Biochemist: The target is ribonuclease H from Pseudomonadota, an enzyme that cuts the RNA strand of RNA–DNA hybrids.

Target sequence: MARPVEIFTDGACKGNPGPGGWGALLRFGAHEKELKGGEPDTTNNRMELMAVIQSLEALTRPCAVELTVDSRYVRDGVERWMPRWKRNGWLTRERKPVKNKDLWERLDQAMTGHQIRWNWIKGHSGHAENERADQLANQGIPRSRSRG

Starting minibinder: QSEEEDEEEFFKQIMLSEQQKEYKDMSDEEVKRKFFKSFDEFRKTSKSEESKVIAKLSDKQYEELYKEFMELRRRRRRR

Co-folded model of the target and the binder:
């Protein structure tokens, strides 16, 4: 079995909606890379999705991936909702576009080609790598412009 | 494929991804110039583990990496 790239992600948001950030730790053997970013007007769920998307997009060739995520929203999407949405064109029962369709489609594309083993965890579970991802997410949150 | 080669590929992927973001809005001519200027920077500094891996590439190997970069850029823009 090929050595996996280990990925740990988290999102954060001040308010919902509000300024938000996302963070990820990528590890391959003894080597680590930290990713982070943010948006001024977003939601926690979007930042949790963005962290996963950005991590997978960082991999430009097919990889074996172990992806640790602290998000029930991402879990439910990946395990339950996306199979139906991909079949029906990303529509709700009322035949409206699903919430966050743009990011779900991007996630689907980013997952393509990789062999992903998902590891869903509960927040504050004592996982040091996800605590670092949380720190990166908070670092990614844009500052409010202050009056000079 | 050796462990050393796998590590090299990991760092190459990360570098390509970071440069895709950095050069997103540039013309192809400017991208080419910056991509090869980055090679000179990697060879001069060699301060990070990523820099050291990239600095060891031959000119030919780096040109092949540039071709891979441009192909990925073309695919991502064509939606």
């Amino acid at each position: 079995m090929a050595r996996p790239v280990e990925i740990f992600t988290d999102g954060a948001c001040k308010g919902n909606p509000g300024p938000g950030g996302w963070g990820a730790l990528l590890r391959f053997g003894a080597h680590e890379k930290e990713l982070k970013g943010g948006e001024p007007d977003t939601t926690n769920n979007r930042m949790e999705l963005m962290a996963v998307i950005q991590s997978l997009e960082a991999l430009t060739r097919p990889c074996a991936v172990e992806l640790t995520v602290d998000s029930r929203y991402v879990r439910d999407g990946v395990e339950r909702w996306m199979p139906r949405w991909k079949r029906n064109g990303w529509l709700t029962r009322e035949r409206k576009p699903v919430k966050n369709k743009d990011l779900w489609e991007r996630l689907d594309q980013a997952m393509t080609g990789h062999q992903i083993r998902w590891n869903w965890i509960k927040g504050h579970s004592g996982h040091a790598e996800n605590e670092r991802a949380d720190q990166l997410a908070n670092q990614g949150i844009p500052r409010s412009r202050s009056r000079g | 494929q050796s462990e050393e080669e796998d590590e090299e590929e990991f760092f190459k992927q990360i570098m390509l991804s970071e440069q895709q973001k950095e050069y997103k809005d540039m013309s192809d001519e400017e991208v080419k110039r910056k991509f090869f200027k980055s090679f000179d920077e990697f060879r001069k500094t060699s301060k990070s583990e990523e820099s050291k891996v990239i600095a060891k590439l031959s000119d030919k190997q780096y040109e092949e990496l540039y071709k891979e970069f441009m192909e990925l850029r073309r695919r991502r823009r064509r939606r």

Which site are we looking at?

Structural biologist: A patch of the target spanning strand residues such as F28, H31 and K33, helical Q54, E57 and A58, and loop residues including R3, L59, T60 and R61. Every structure and outcome here is computed, and none is measured. Each step is compared with the template, the best design so far. The starting binder has no reliable docked position.

Biochemist: Take E68D, in binder helix 4, with no contacts yet assignable. Does it raise, lower or preserve binding?

Structural biologist: Lowers it, by prediction. The shorter acid also leaves the binder unplaced, so contacts offer no explanation. The template stays.

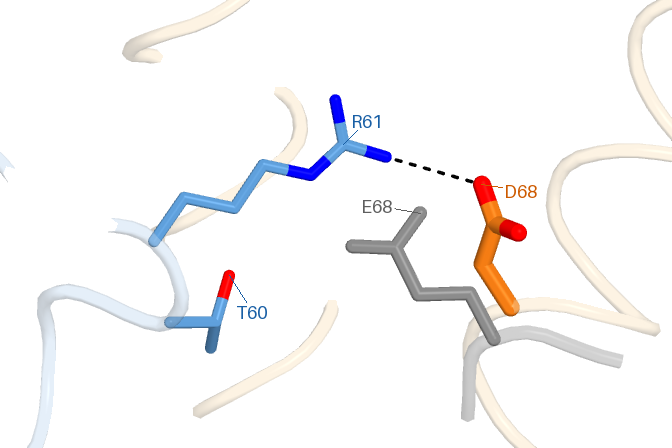
E68D near target T60 and R61, with the old side chain gray, the new one orange and target residues blue. The close-ups each come from a single predicted structure, whose polar contacts are dashed; the text follows the consensus of the predictions, so the two can differ.

Biochemist: F11L is in helix 1 of that same unplaced binder. How would you categorise it?

Structural biologist: Strongly affinity-enhancing in the model, and it becomes the template. The binder now docks convincingly, with L11 against target H31. Leucine may fit where the larger, rigid ring could not.

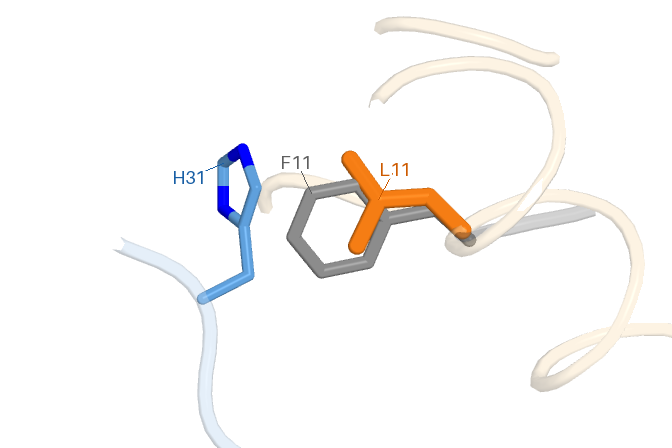
F11L beside target H31.

Biochemist: Binder K21, in helix 1, hydrogen-bonds to target Q54. Is K21F likely to strengthen binding?

Structural biologist: No, it probably weakens it greatly, and we keep lysine. The docking becomes uncertain. Phenylalanine cannot donate that hydrogen bond, and its bulk may suit this polar spot poorly.

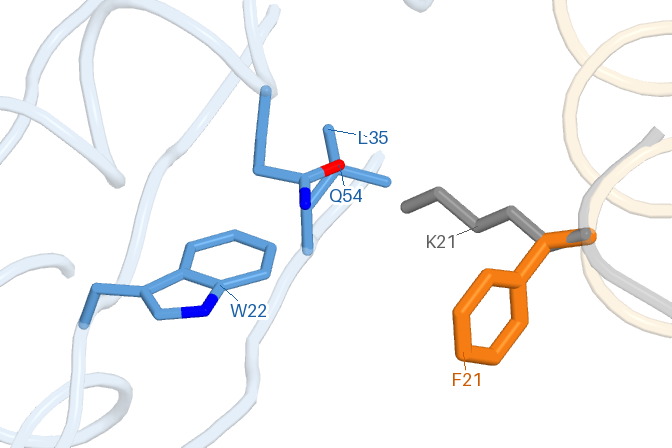
K21F with target W22, L35 and Q54.

Biochemist: D40, in binder helix 2, has no consistent target partner. Is D40E deleterious?

Structural biologist: No, it is predicted to be neutral, so the template stands. Glutamate keeps the charge and likewise finds no partner.

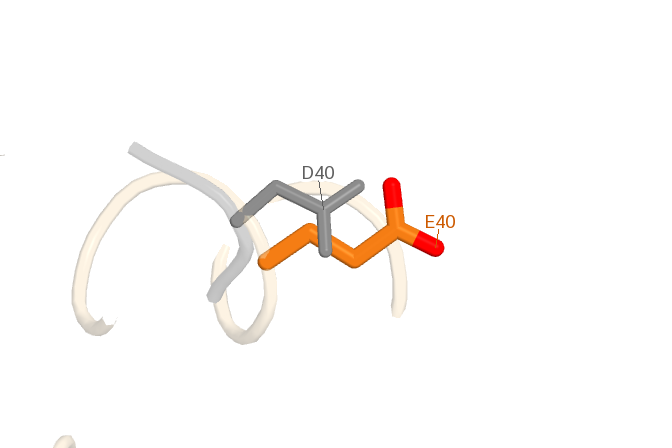
D40E, with no target residue close enough to draw.

Biochemist: In the docked template, binder E68 lies against target R61 and forms a salt bridge with it. What does E68K do to binding?

Structural biologist: Lowers it sharply in the prediction, and E68 stays. No dependable pose remains, plausibly because lysine sets a positive charge against the arginine. Aspartate's earlier setback hints that reach matters too, though that design was unplaced.

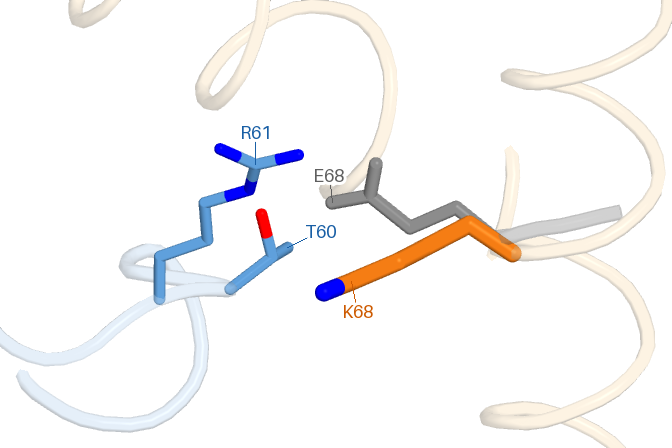
E68K, laid onto the earlier design's pose, with target T60 and R61.

Biochemist: Binder I14, in helix 1, rests on target K33. Which category does I14K fall into?

Structural biologist: Heavily affinity-reducing, as computed, so it is dropped. The model can no longer place the binder. Isoleucine presumably covers the hydrocarbon stretch of target K33, whereas lysine brings a like charge next to it.

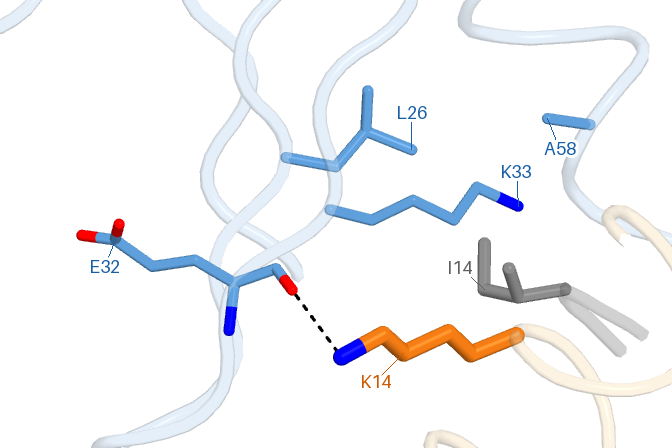
I14K with target L26, E32, K33 and A58.

Biochemist: Further along that helix, S17 sits against target A58. Is S17A likely to tighten binding?

Structural biologist: No, it probably weakens it, and serine stays. Alanine still meets target A58, but binder Q13 loses its packing against target R61. That suggests a small shift along the helix, although the cause is unclear.

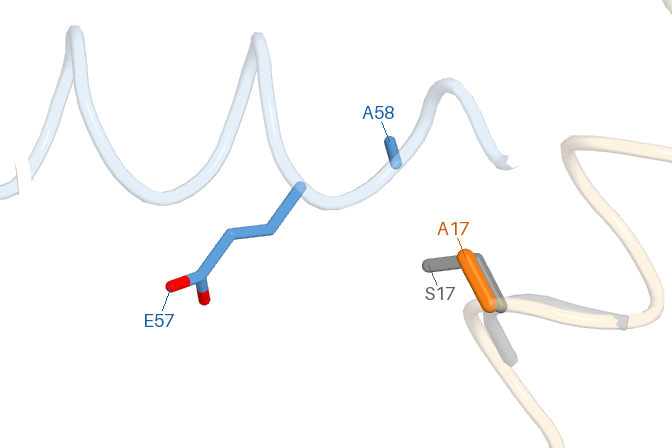
S17A with target E57 and A58.

Biochemist: Binder E7, also in helix 1, forms a salt bridge with target R3 and leans on target F28 and H31. Is E7Y deleterious?

Structural biologist: Yes, severely so in the prediction, and we keep E7. The binder loses its defined placement. Tyrosine gives up the charge that pairs with the arginine, and its ring may also crowd the site.

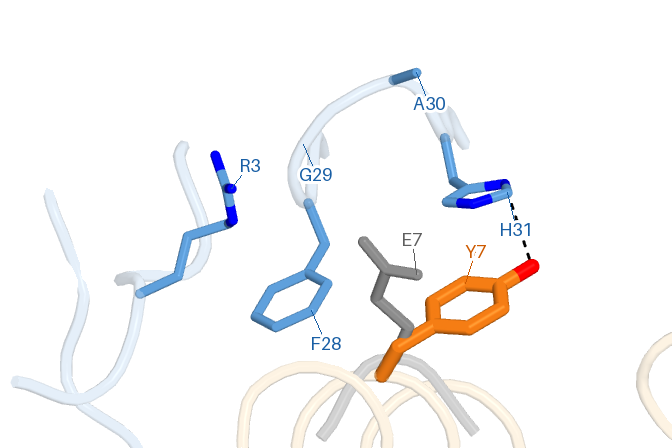
E7Y with target R3, F28, G29, A30 and H31.

Biochemist: Its neighbour D6 touches target F28. Does D6M raise, lower or preserve binding?

Structural biologist: Preserves it, according to the model, so the template is unchanged. Methionine still touches target F28, and binder F10 gains contact with target L26. Extra hydrophobic surface here apparently brings no net benefit.

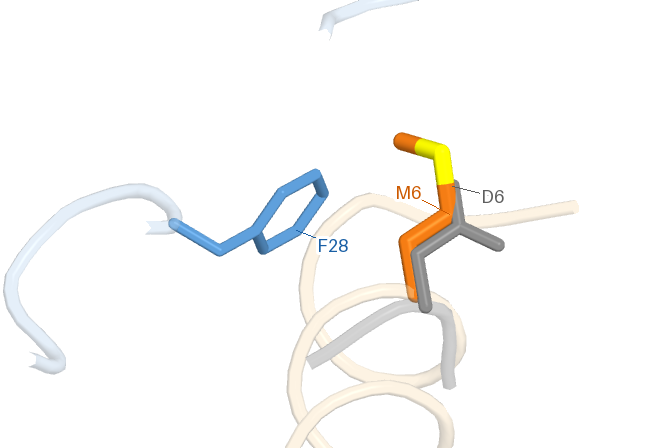
D6M beside target F28.

Biochemist: E50, in binder helix 3, only grazes target K33. How do you classify E50I?

Structural biologist: Affinity-neutral by prediction, and not adopted. Isoleucine makes no lasting target contact, so the glancing one was probably worth little.

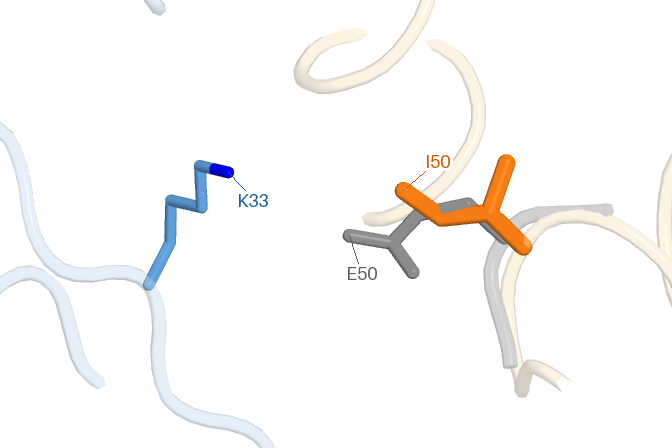
E50I near target K33.

Biochemist: K12, in binder helix 1, has no regular contact with the target. Is K12I likely to strengthen binding?

Structural biologist: Yes, likely, and it joins F11L in the template. Isoleucine just brushes target R61, which hardly explains the gain. Removing a positive charge near that arginine may help.

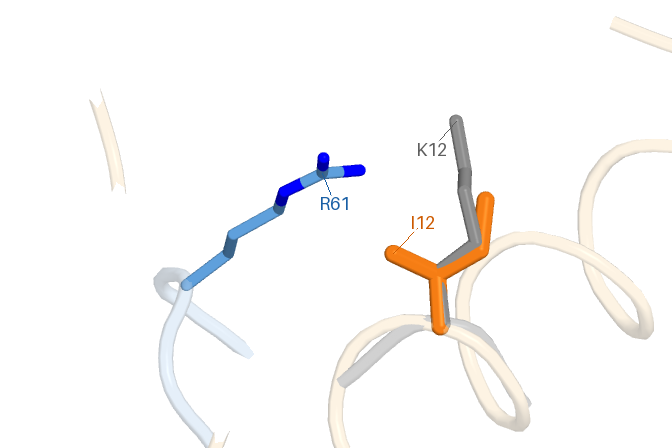
K12I near target R61.

Biochemist: In this template, binder E50 forms a salt bridge with target K33. Does E50D harm binding?

Structural biologist: No, it is modelled as neutral, and E50 stays. Aspartate keeps the bridge, perhaps because the flexible lysine can accommodate a shorter partner.

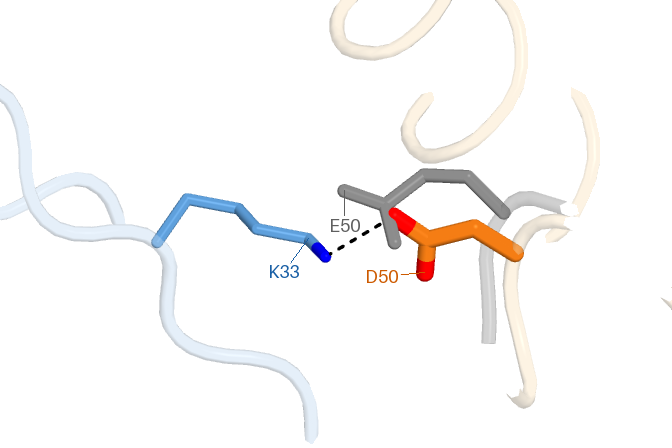
E50D with target K33.

Biochemist: Back to binder S17, still against target A58. What does S17G do to binding?

Structural biologist: Preserves it in the prediction, so we retain serine. Glycine lightly touches target A58 and T60, and binder L16 gains packing on T60. Meanwhile binder F10 and Q13 lose target L59, and binder K21 loses its hydrogen bond to target Q54. These shifts may offset each other. Since glycine is tolerated, loss of the hydroxyl alone cannot explain alanine's result.

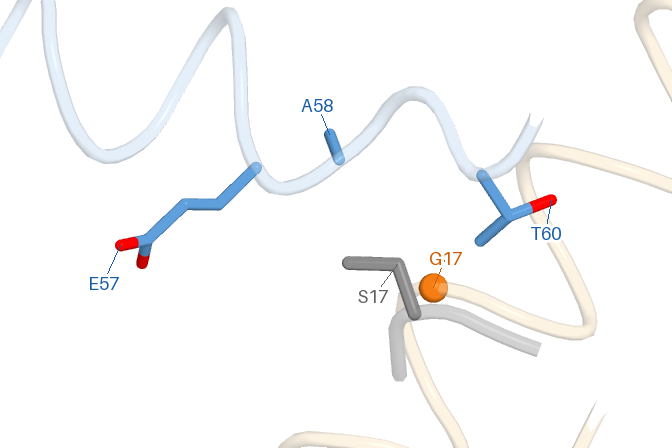
S17G with target E57, A58 and T60.

Biochemist: R76, in binder helix 4, lies along target E57 and hydrogen-bonds to its backbone. How would you categorise R76H?

Structural biologist: Affinity-reducing, as computed, so arginine stays. Histidine holds no stable contact with the target. It is shorter and mostly uncharged, and probably cannot reach that backbone.

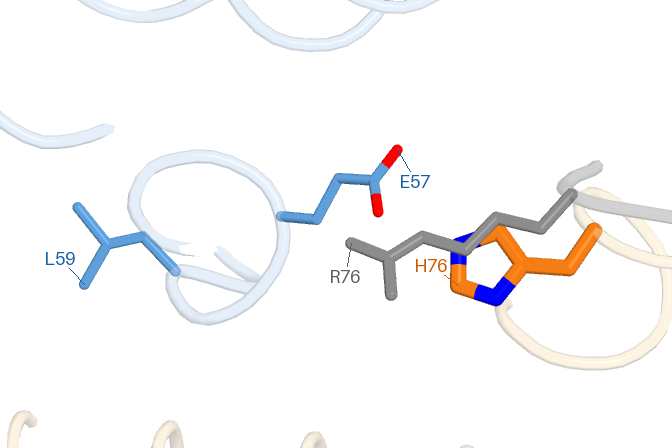
R76H with target E57 and L59.

Biochemist: Binder D6 still rests on target F28. Is D6E likely to strengthen binding?

Structural biologist: Yes, likely, and the template takes it on. Glutamate keeps that contact and adds a salt bridge to target R3, while binder E3 gains a backbone hydrogen bond to the same arginine. Length and charge seem to be needed together: aspartate has the charge, and methionine had the length.

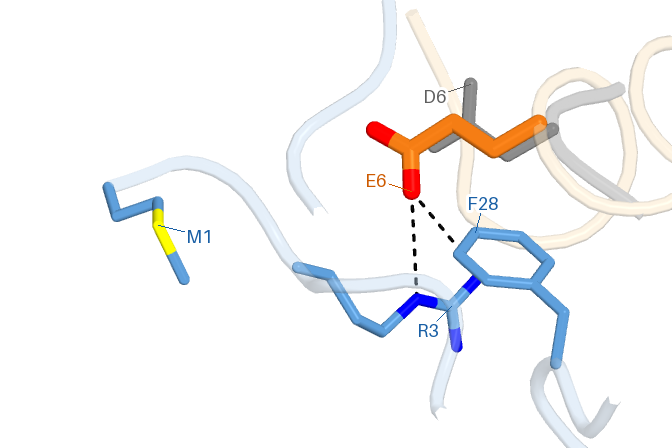
D6E with target M1, R3 and F28.

Biochemist: Binder I14 remains against target K33. Is I14L deleterious?

Structural biologist: No, it is expected to be neutral, and the template holds. Leucine makes the same contact. Set beside the lysine result, this suggests that nonpolar character matters more than branching.

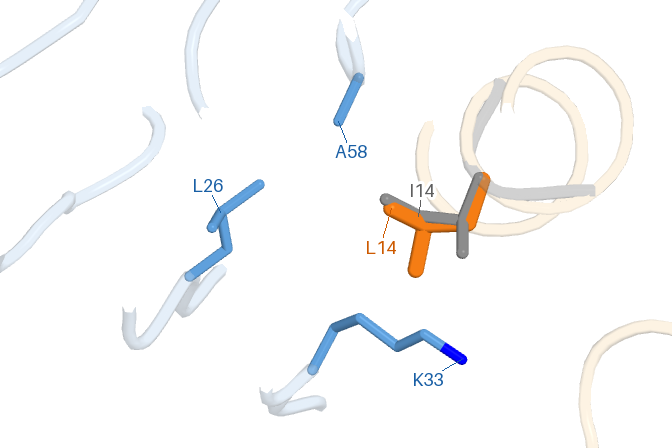
I14L with target L26, K33 and A58.

Biochemist: Binder E7 still pairs with target R3 and touches target F28 and H31. Does E7Q raise, lower or preserve binding?

Structural biologist: Lowers it greatly in the model, so E7 stays. Glutamine keeps both packing contacts and even hydrogen-bonds to target H31. But the salt bridge to target R3 goes, as do binder E6's bridge and binder E3's backbone bond to it. With the shape nearly unchanged, the lost charge is the likely cause, which also fits tyrosine's result.

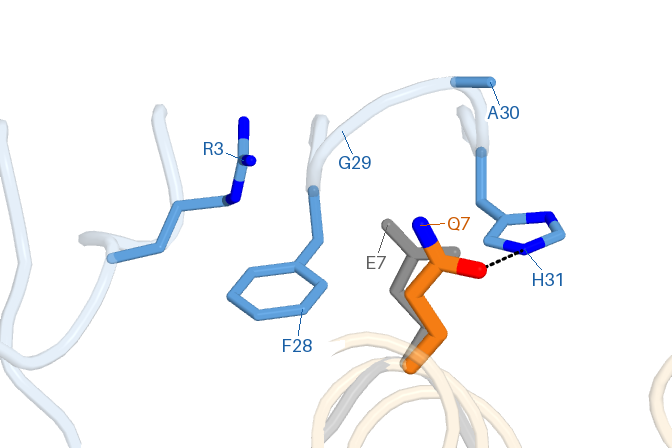
E7Q with target R3, F28, G29, A30 and H31.

Biochemist: K34, in binder helix 2, has no persistent target contact. Which category fits K34A?

Structural biologist: Affinity-neutral in the prediction, and not carried forward. Alanine makes no contact either, as one might expect away from the interface.

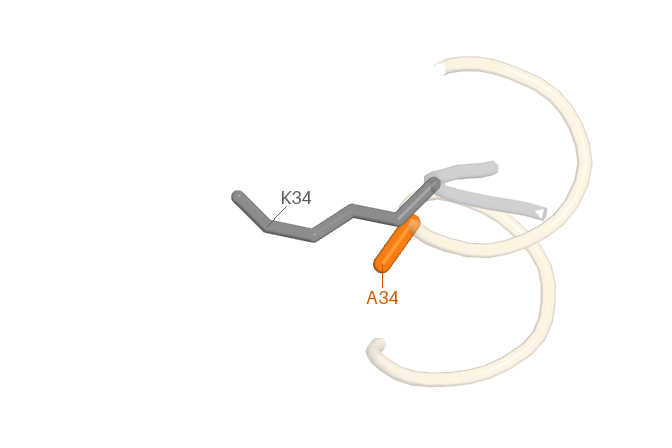
K34A, with no target residue close enough to draw.

Biochemist: Which design comes out best overall?

Structural biologist: The one carrying F11L, K12I and D6E. It has a confidently modelled interface and is predicted to bind far better than the start.

Final sequence: QSEEEEEEEFLIQIMLSEQQKEYKDMSDEEVKRKFFKSFDEFRKTSKSEESKVIAKLSDKQYEELYKEFMELRRRRRRR

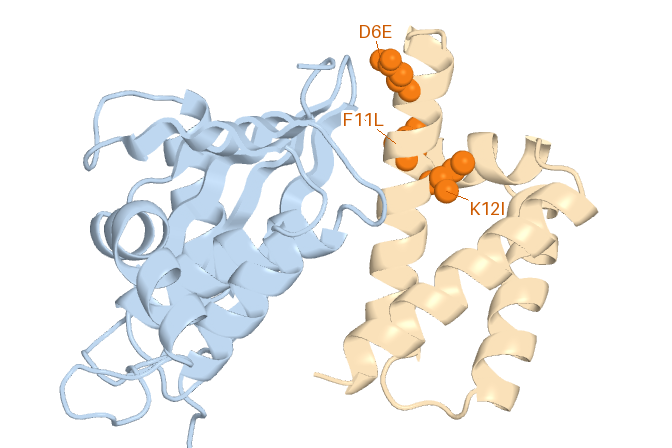
The whole final complex, with the target pale blue, the binder pale orange and the side chains that differ from the start as orange spheres.

Biochemist: So what does this target want from a binder?

Structural biologist: The predictions favor an interface carried by binder helix 1, with acids facing the target's arginines. Glutamates at binder positions 6 and 7 engage target R3, and the charge at 7 looks especially important. Binder E9 and E68 pair with target R61.

In the middle, they favor nonpolar side chains: leucine over phenylalanine at binder position 11, against target H31, isoleucine over lysine at 12, and isoleucine or leucine at 14. Binder F10 nestles among target V5, F28, H31 and L59, and binder Q13 hydrogen-bonds to the backbone of target T60 and R61, though neither was varied.

At the edges, they favor long hydrogen-bond donors, binder K21 for target Q54 and binder R76 for the backbone of target E57, with serine or glycine at binder position 17. Binder positions 34, 40 and 50 tolerate the changes tried.

The things to avoid, by these predictions, are lysine at binder positions 14 or 68, near the target's positive charges, aromatic rings at 7, 11 or 21, alanine at 17, shorter side chains at 68 or 76, and neutralising the acid at 7.